The target is a DUF1942 domain-containing protein from Mycobacterium simiae, possibly a single domain of it: MAITTFATAVGVGFAGASSALATENPPVRNFGAEHTLVDAGGAVIQGITVTNLQPSNDPIPYPQRRGELWEATATIKAIRGTVTPIIPNFNARAANGQNYQNLAGVPTALGLHPGGIPQGDETNGKLYFDVVGQHPDSVVYNAGGRDLFIWKS

The starting binder is a 67-residue helical miniprotein: MKELIEEIKKRGKEYVEKGYISEDNLVSIMQKVDISADDETSLKYFKYNIDIIGESIKEALEILKNE

The predicted pose of the binder on its target:
């Protein structure tokens, strides 16, 4: 049995090179739309929805904060198999291309939980970002530098 | 702290070798590990996270093999 880890479009990233959209165009949908991620040769399928990208007033234990706290809400559905969210893959992005990695290692009361989601269940929780600079207008699911899908207004 | 970082790296590499975590996903996780190197709570979170991700994929592959 051959099992292939799901891989979406592969981008070749060079600083100063033509934009990734010239060689790779990840799916872009409005906030509230569901992107589907297929893994483990189809044995794991998750639905991912992001909403409510906005400034945050939530109290989080992040004393290193340098800018404005922002949040979004992720909803993860376990369409097939047990799904474990890879929370570090979520980024907020501004129109000028600046990325803000989420604060995945910060313990938060309302944050998206990293635990496994049984088939047929869903979970939701917040993603938090330390925004220094232009305000983000999108959330990007990015694995190892490669954009897989995007939510935008 | 360095010992926990090496445990995370070792576990991640084992999972990549077995096909339980993609190389791209490991890169994303390790970037956060590197940023959090001074924070034991964050490192324990990433150890838990990589373990549960890998075991979830392992379980899914075992189910698929038996179908």
């Amino acid at each position: 049995m051959a099992i292939t880890t799901f891989a979406t479009a592969v981008g070749v990233g060079f600083a100063g090179a033509s934009s990734a959209l010239a060689t790779e165009n990840p799916p872009v949908r409005n906030f509230g739309a569901e992107h589907t991620l297929v893994d483990a040769g189809g044995a794991v399928i998750q639905g991912i929805t992001v909403t409510n990208l906005q400034p945050s007033n939530d109290p989080i234990p992040y004393p290193q904060r340098r800018g404005e706290l922002w949040e979004a809400t992720a909803t993860i559905k376990a369409i097939r198999g047990t799904v474990t969210p890879i929370i570090p893959n979520f980024n907020a992005r501004a129109a000028n291309g600046q990325n803000y990695q989420n604060l995945a290692g910060v313990p938060t009361a309302l944050g998206l939980h990293p635990g496994g989601i049984p088939q047929g269940d869903e979970t939701n929780g917040k993603l938090y970002f330390d925004v220094v600079g232009q305000h983000p207008d999108s959330v990007v699911y990015n694995a190892g530098g490669r954009d897989l899908f995007i939510w935008k207004s | 702290m360095k010992e926990l970082i090496e445990e995370i790296k070792k576990r991640g590499k084992e999972y990549v070798e077995k096909g339980y975590i993609s190389e791209d996903n490991l890169v994303s996780i390790m970037q956060k590990v590197d940023i959090s190197a001074d924070d034991e709570t964050s490192l324990k979170y990433f150890k838990y996270n990589i373990d549960i991700i890998g075991e979830s994929i392992k379980e899914a592959l075992e189910i698929l093999k038996n179908e």

The site on the target consists mostly of loops, including G81–I86, A104–P107 and L112–G116, with a short helix at I87–N89 and strand residues such as Q101 and R146. All structures and binding changes here are computed, not measured in the laboratory.

Each step edits the template, the best binder so far. Edited residues belong to the binder, and the residues they contact belong to the target. The model cannot place the starting binder on the target with confidence.

## Step 1: N49→D

N49→D puts a negative charge on helix 3, where the asparagine has no reliable contacts. Predicted binding is reduced. The placement remains uncertain, so no contact explains the loss.

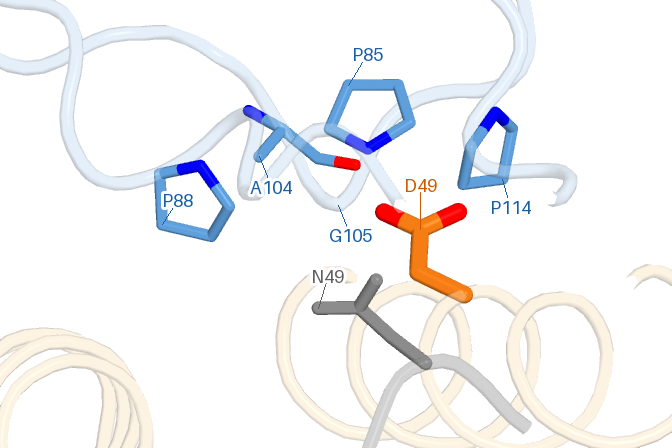
N49→D near target P85, P88 and P114, with the old side chain gray, the new one orange and target residues blue. Throughout, dashed lines are the polar contacts of just the one model drawn; only those that persist from model to model count as bonds in the text.

## Step 2: K65→R

K65→R exchanges one positive residue for another at the end of helix 3, again with no known partner. Predicted binding is essentially unchanged. The arginine makes no lasting contact, and the template stays.

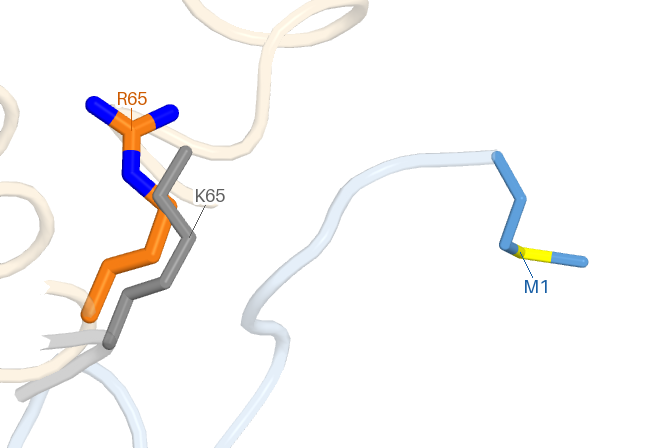
K65→R, with target M1.

## Step 3: S28→D

S28→D replaces a helix 2 serine, whose contacts are still undefined, with an acid. The edit is computed to be unfavorable. The binder still finds no dependable position, leaving the cause unknown.

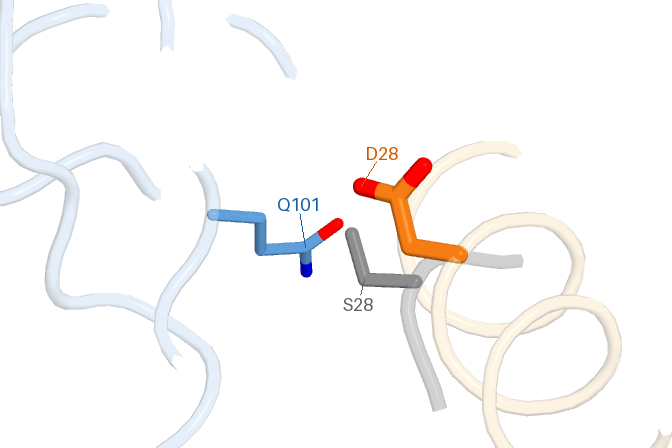
S28→D near target Q101, with the old binder laid onto the new pose.

## Step 4: I52→E

I52→E turns a hydrophobic residue of helix 3, with no established contacts, into a charged one. The variant is far more likely to bind, by the model, and becomes the template.

A defined interface appears. E52 lies against T84 and G115, its side chain hydrogen-bonds to the G116 backbone, and its own backbone bonds to T84. A carboxylate can accept a hydrogen bond from an exposed loop amide, which the isoleucine side chain cannot, and this probably helps fix the helix in place.

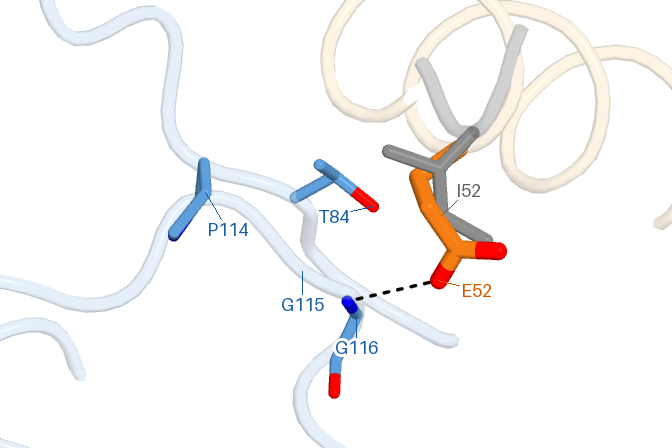
I52→E beside target T84, G115 and G116.

## Step 5: N49→Y

N49→Y enlarges a residue that now rests on P114 and hydrogen-bonds to the backbones of P85 and P114. This is predicted to impair binding severely.

The tyrosine bonds to the P85 and I87 backbones and touches I87, P88 and P114. However, binder I29, K32 and Y48 lose contacts with target I86, N102 and H113, respectively. The ring seems to gain its contacts by displacing its neighbors.

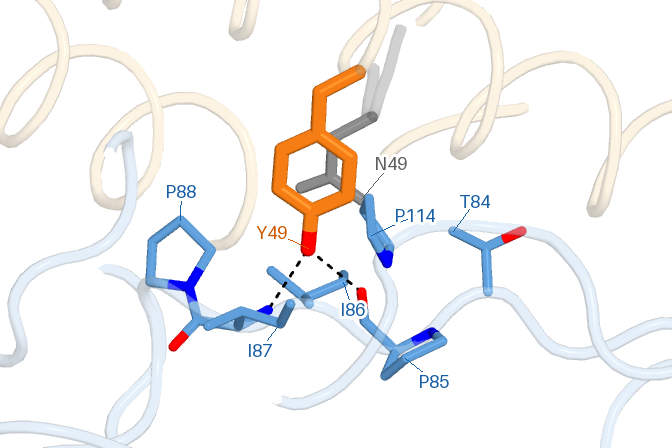
N49→Y among target P85, I87, P88 and P114.

## Step 6: N49→I

N49→I swaps the same amide, with its bonds to P85 and P114, for a branched hydrocarbon. Predicted binding falls sharply.

The isoleucine still touches P114 but forms no hydrogen bond. Helix 2 shifts its contacts toward target P88 and N142, while binder Y48 leaves target H113 and G115. Branching close to the backbone may fit this space poorly.

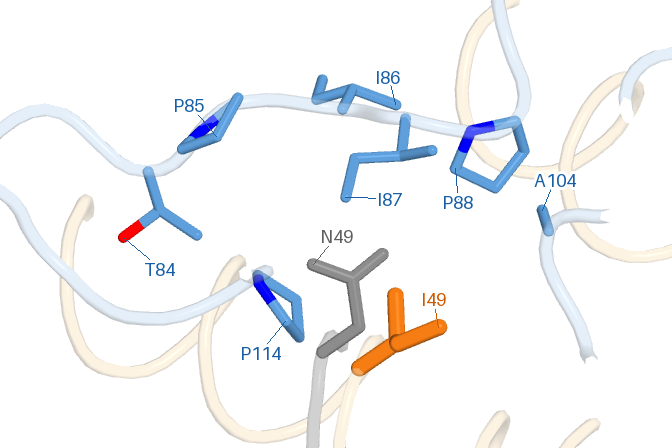
N49→I near target P85, P88 and P114.

## Step 7: E52→Q

E52→Q removes the charge but keeps the shape of the residue that meets T84, G115 and G116. By the model, this binder is much less likely to bind.

Glutamine retains the local contacts, yet binder K32 loses its bonds to target Q101 and N102 in a rearrangement of helix 2, and binder Y48 leaves target H113. The local contacts do not explain the drop. Possibly a charged acceptor holds the G116 backbone more firmly than a neutral one.

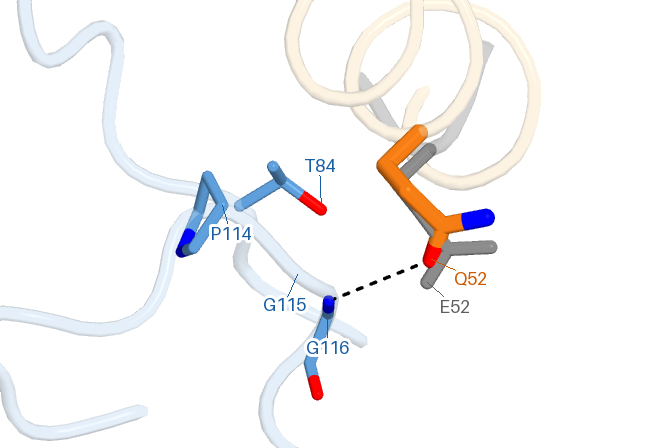
E52→Q beside target T84, G115 and G116.

## Step 8: E52→D/E59→Q

E52→D/E59→Q shortens the acid that reaches G116 and neutralizes a helix 3 glutamate that only grazes T82. The pair is computed to be unfavorable.

D52 keeps just its backbone bond to T84, and Q59 has no steady partner. Binder Y48 comes away from target H113–G115, although binder E67 gains a salt bridge with target R80. Aspartate is probably too short to reach the loop, but the two effects cannot be separated.

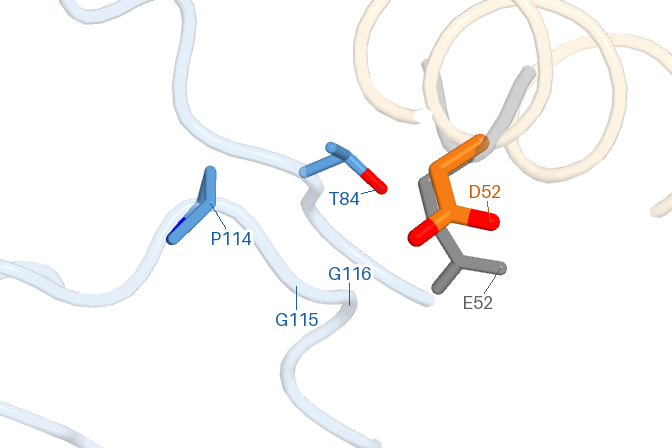
E52→D near target T84, G115 and G116.

## Step 9: S42→A

S42→A removes the hydroxyl from a helix 3 residue that touches G105 and hydrogen-bonds to its backbone. Predicted binding is improved, and the edit is carried forward.

Alanine keeps the G105 contact without the bond. It favors helices more than serine does and has no hydroxyl to strip of water, which may outweigh the lost interaction.

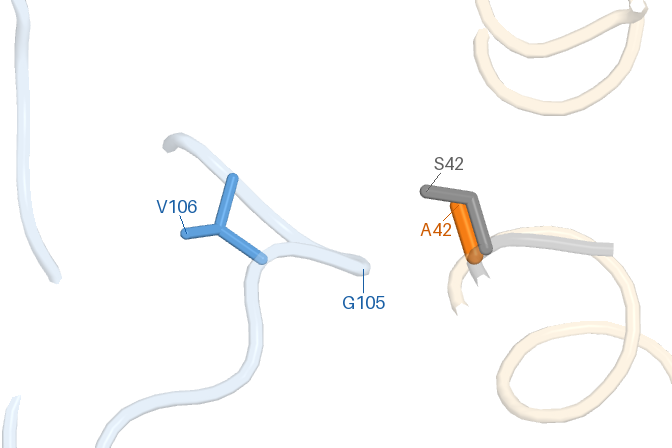
S42→A beside target G105 and V106.

## Step 10: V27→I

V27→I adds a carbon to a helix 2 residue lying against G144. Predicted binding stays about level. Isoleucine makes the same contact, so the extra carbon apparently finds nothing to fill. The template keeps valine.

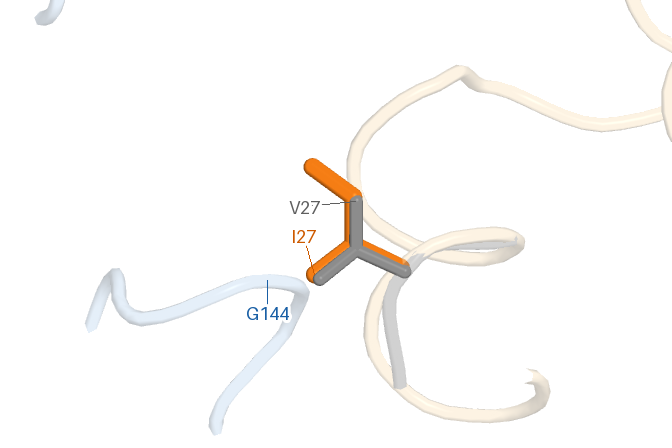
V27→I beside target G144.

## Step 11: S28→H

S28→H puts a ring in place of the serine that hydrogen-bonds to N89 and the G144 backbone. The edit is computed to be strongly unfavorable.

The model can no longer position the binder reliably. Since aspartate also fared poorly, this spot probably has room only for a small, neutral side chain.

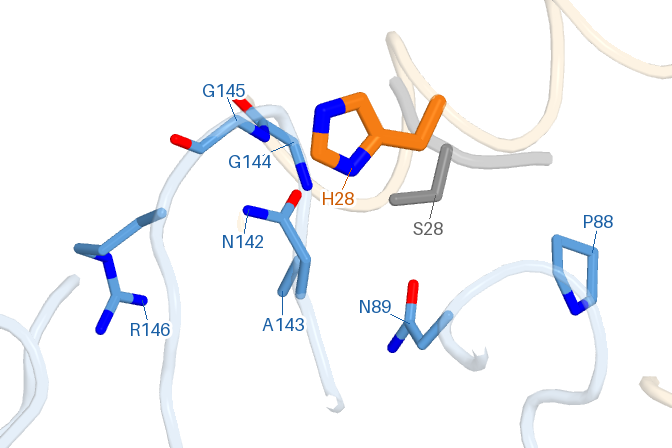
S28→H near target N89 and G144, with the variant laid onto the earlier design's pose.

## Step 12: N49→L

N49→L offers a different hydrocarbon in place of the asparagine bonded to P85 and P114. There is little change in predicted binding, and asparagine stays.

Leucine touches P88 and makes neither bond. Binder D24 gains contact with target G144, while binder I29 leaves target I86 and binder Y48 and E52 leave target G115. The asparagine's bonds therefore look dispensable. Leucine, unlike isoleucine or tyrosine, resembles it in size and branching. So does aspartate, but its charge may suit the nearby backbone carbonyls poorly.

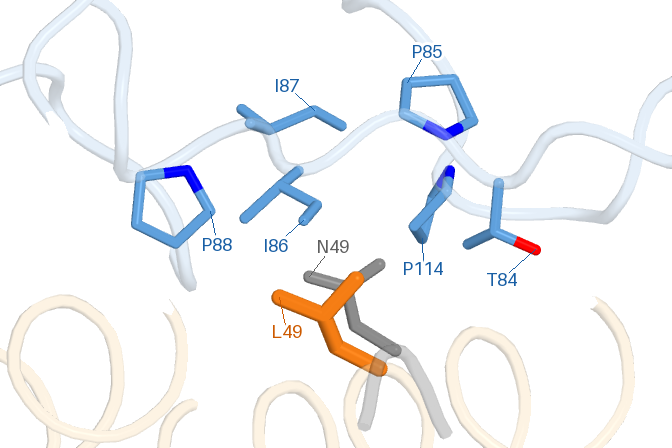
N49→L near target P85, P88 and P114.

## Step 13: E52→Y

E52→Y places an aromatic ring where glutamate meets T84 and G115 and bonds to G116. The variant is far less likely to bind, by the model.

Tyrosine preserves the T84 and G115 contacts but loses the G116 bond. Taken with the other variants here, this suggests that the loop needs both glutamate's reach and its charge.

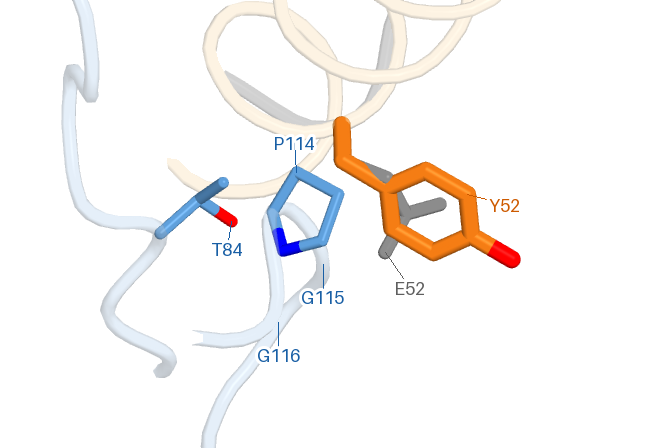
E52→Y beside target T84, G115 and G116.

## Step 14: D24→E

D24→E lengthens a helix 2 acid that touches A143, forms a salt bridge with R146 and shares a backbone-to-backbone hydrogen bond with G144. The edit is predicted to impair binding.

The A143 and G144 contacts survive, but the salt bridge does not. The added methylene probably carries the charge out of position.

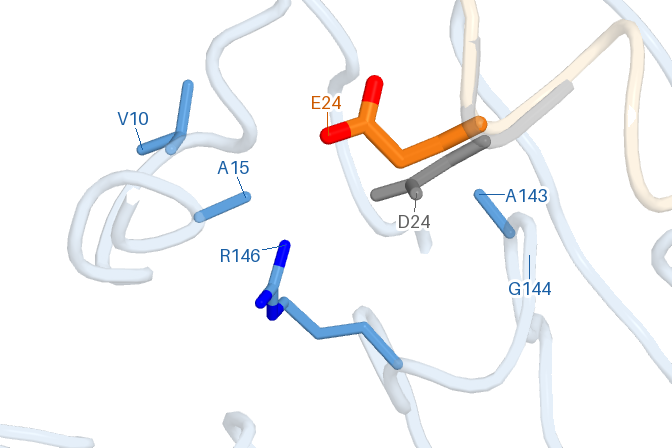
D24→E near target A143, G144 and R146.

## Step 15: G19→K

G19→K adds a long, charged side chain to the loop before helix 2, where glycine has no persistent target contact. Predicted binding is greatly reduced.

The binder's placement becomes uncertain. Glycine can adopt backbone angles that are costly for lysine, so the edit may disturb the turn that positions helix 2.

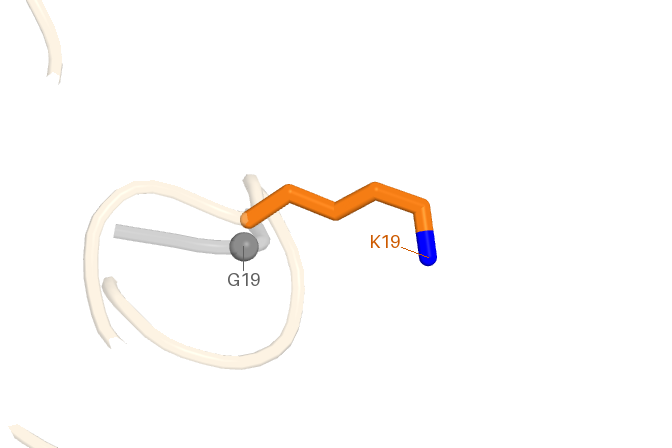
G19→K, with no target residue close enough to be drawn.

## Step 16: F46→D/S56→Y

F46→D/S56→Y alters two helix 3 residues. F46 lies against P88, A104 and G105, while S56 touches T82 and hydrogen-bonds to T84. Together the edits are computed to be highly unfavorable.

No trustworthy pose remains. Aspartate puts charge on a nonpolar patch, and tyrosine may crowd the threonines. Either could be responsible.

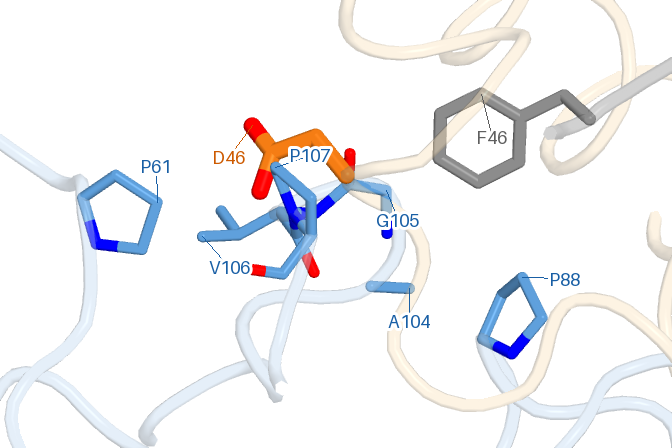
F46→D near target P88, A104 and G105, with the variant laid onto the earlier design's pose.

## Step 17: I29→F

I29→F enlarges the helix 2 residue that rests against I86. The model makes this variant much less likely to bind.

Phenylalanine meets P88 instead. Binder S28 loses its bond to target N89, and binder K32 parts from target Q101, suggesting that the ring pushes helix 2 away from its polar partners.

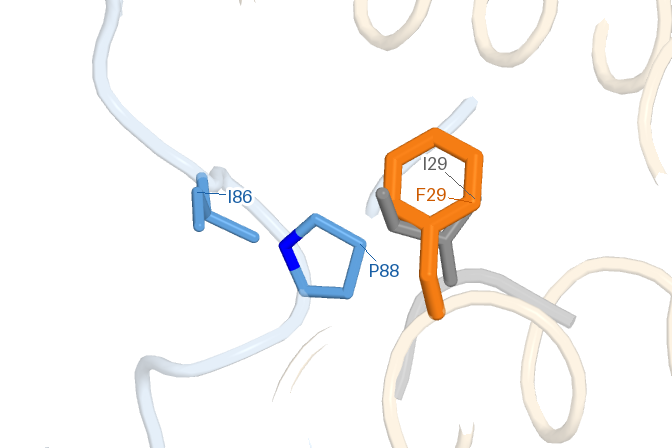
I29→F beside target I86 and P88.

## Step 18: K32→H/I35→Q

K32→H/I35→Q changes two helix 2 residues. K32 touches P88 and Q101 and hydrogen-bonds to Q101 and the N102 backbone, while I35 has no regular partner. The pair is predicted to improve binding and is kept.

H32 still touches P88 and Q101 but bonds to the P88 backbone, and Q35 takes over the bond to Q101. Binder Y45 moves from target A104 to P107, while binder Y48 and I57 leave target G115 and D39. Sharing the polar contacts between two residues may fit this surface better, though neither edit can be credited alone.

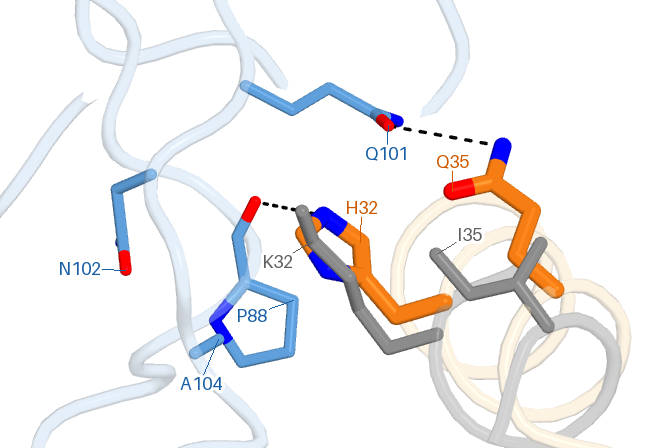
K32→H/I35→Q near target P88, Q101 and N102.

## What the predictions favor

The best design carries K32→H/I35→Q/S42→A/I52→E. It has a confidently modelled interface and is predicted to be far more likely to bind than the starting design.

Its sequence is: MKELIEEIKKRGKEYVEKGYISEDNLVSIMQHVDQSADDETALKYFKYNIDEIGESIKEALEILKNE

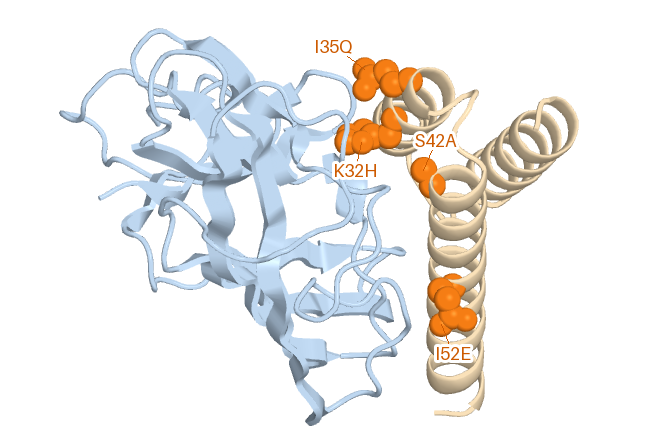
The final complex, with the target pale blue, the binder pale orange and side chains that differ from the start as orange spheres.

The predictions favor two helices that meet the target's exposed backbone with closely sized side chains. On helix 3, glutamate at 52 is the clearest requirement, reaching target G116. Position 49 takes asparagine or leucine, and 42 prefers alanine to serine against target G105. Binder Y45, F46 and Y48 cover the target's proline-rich loops, and binder S56 bonds to target T84, although none was tested alone.

On helix 2, the model favors a short acid at 24 for target R146, a small hydroxyl at 28 for target N89 and G144, and isoleucine at 29 against target I86. Histidine at 32 with glutamine at 35 suits target P88 and Q101.

The predictions argue against rings at 28, 29, 49 or 52, isoleucine at 49, and removing the charge at 52. They also favor keeping binder G19, which seems to matter without touching the target.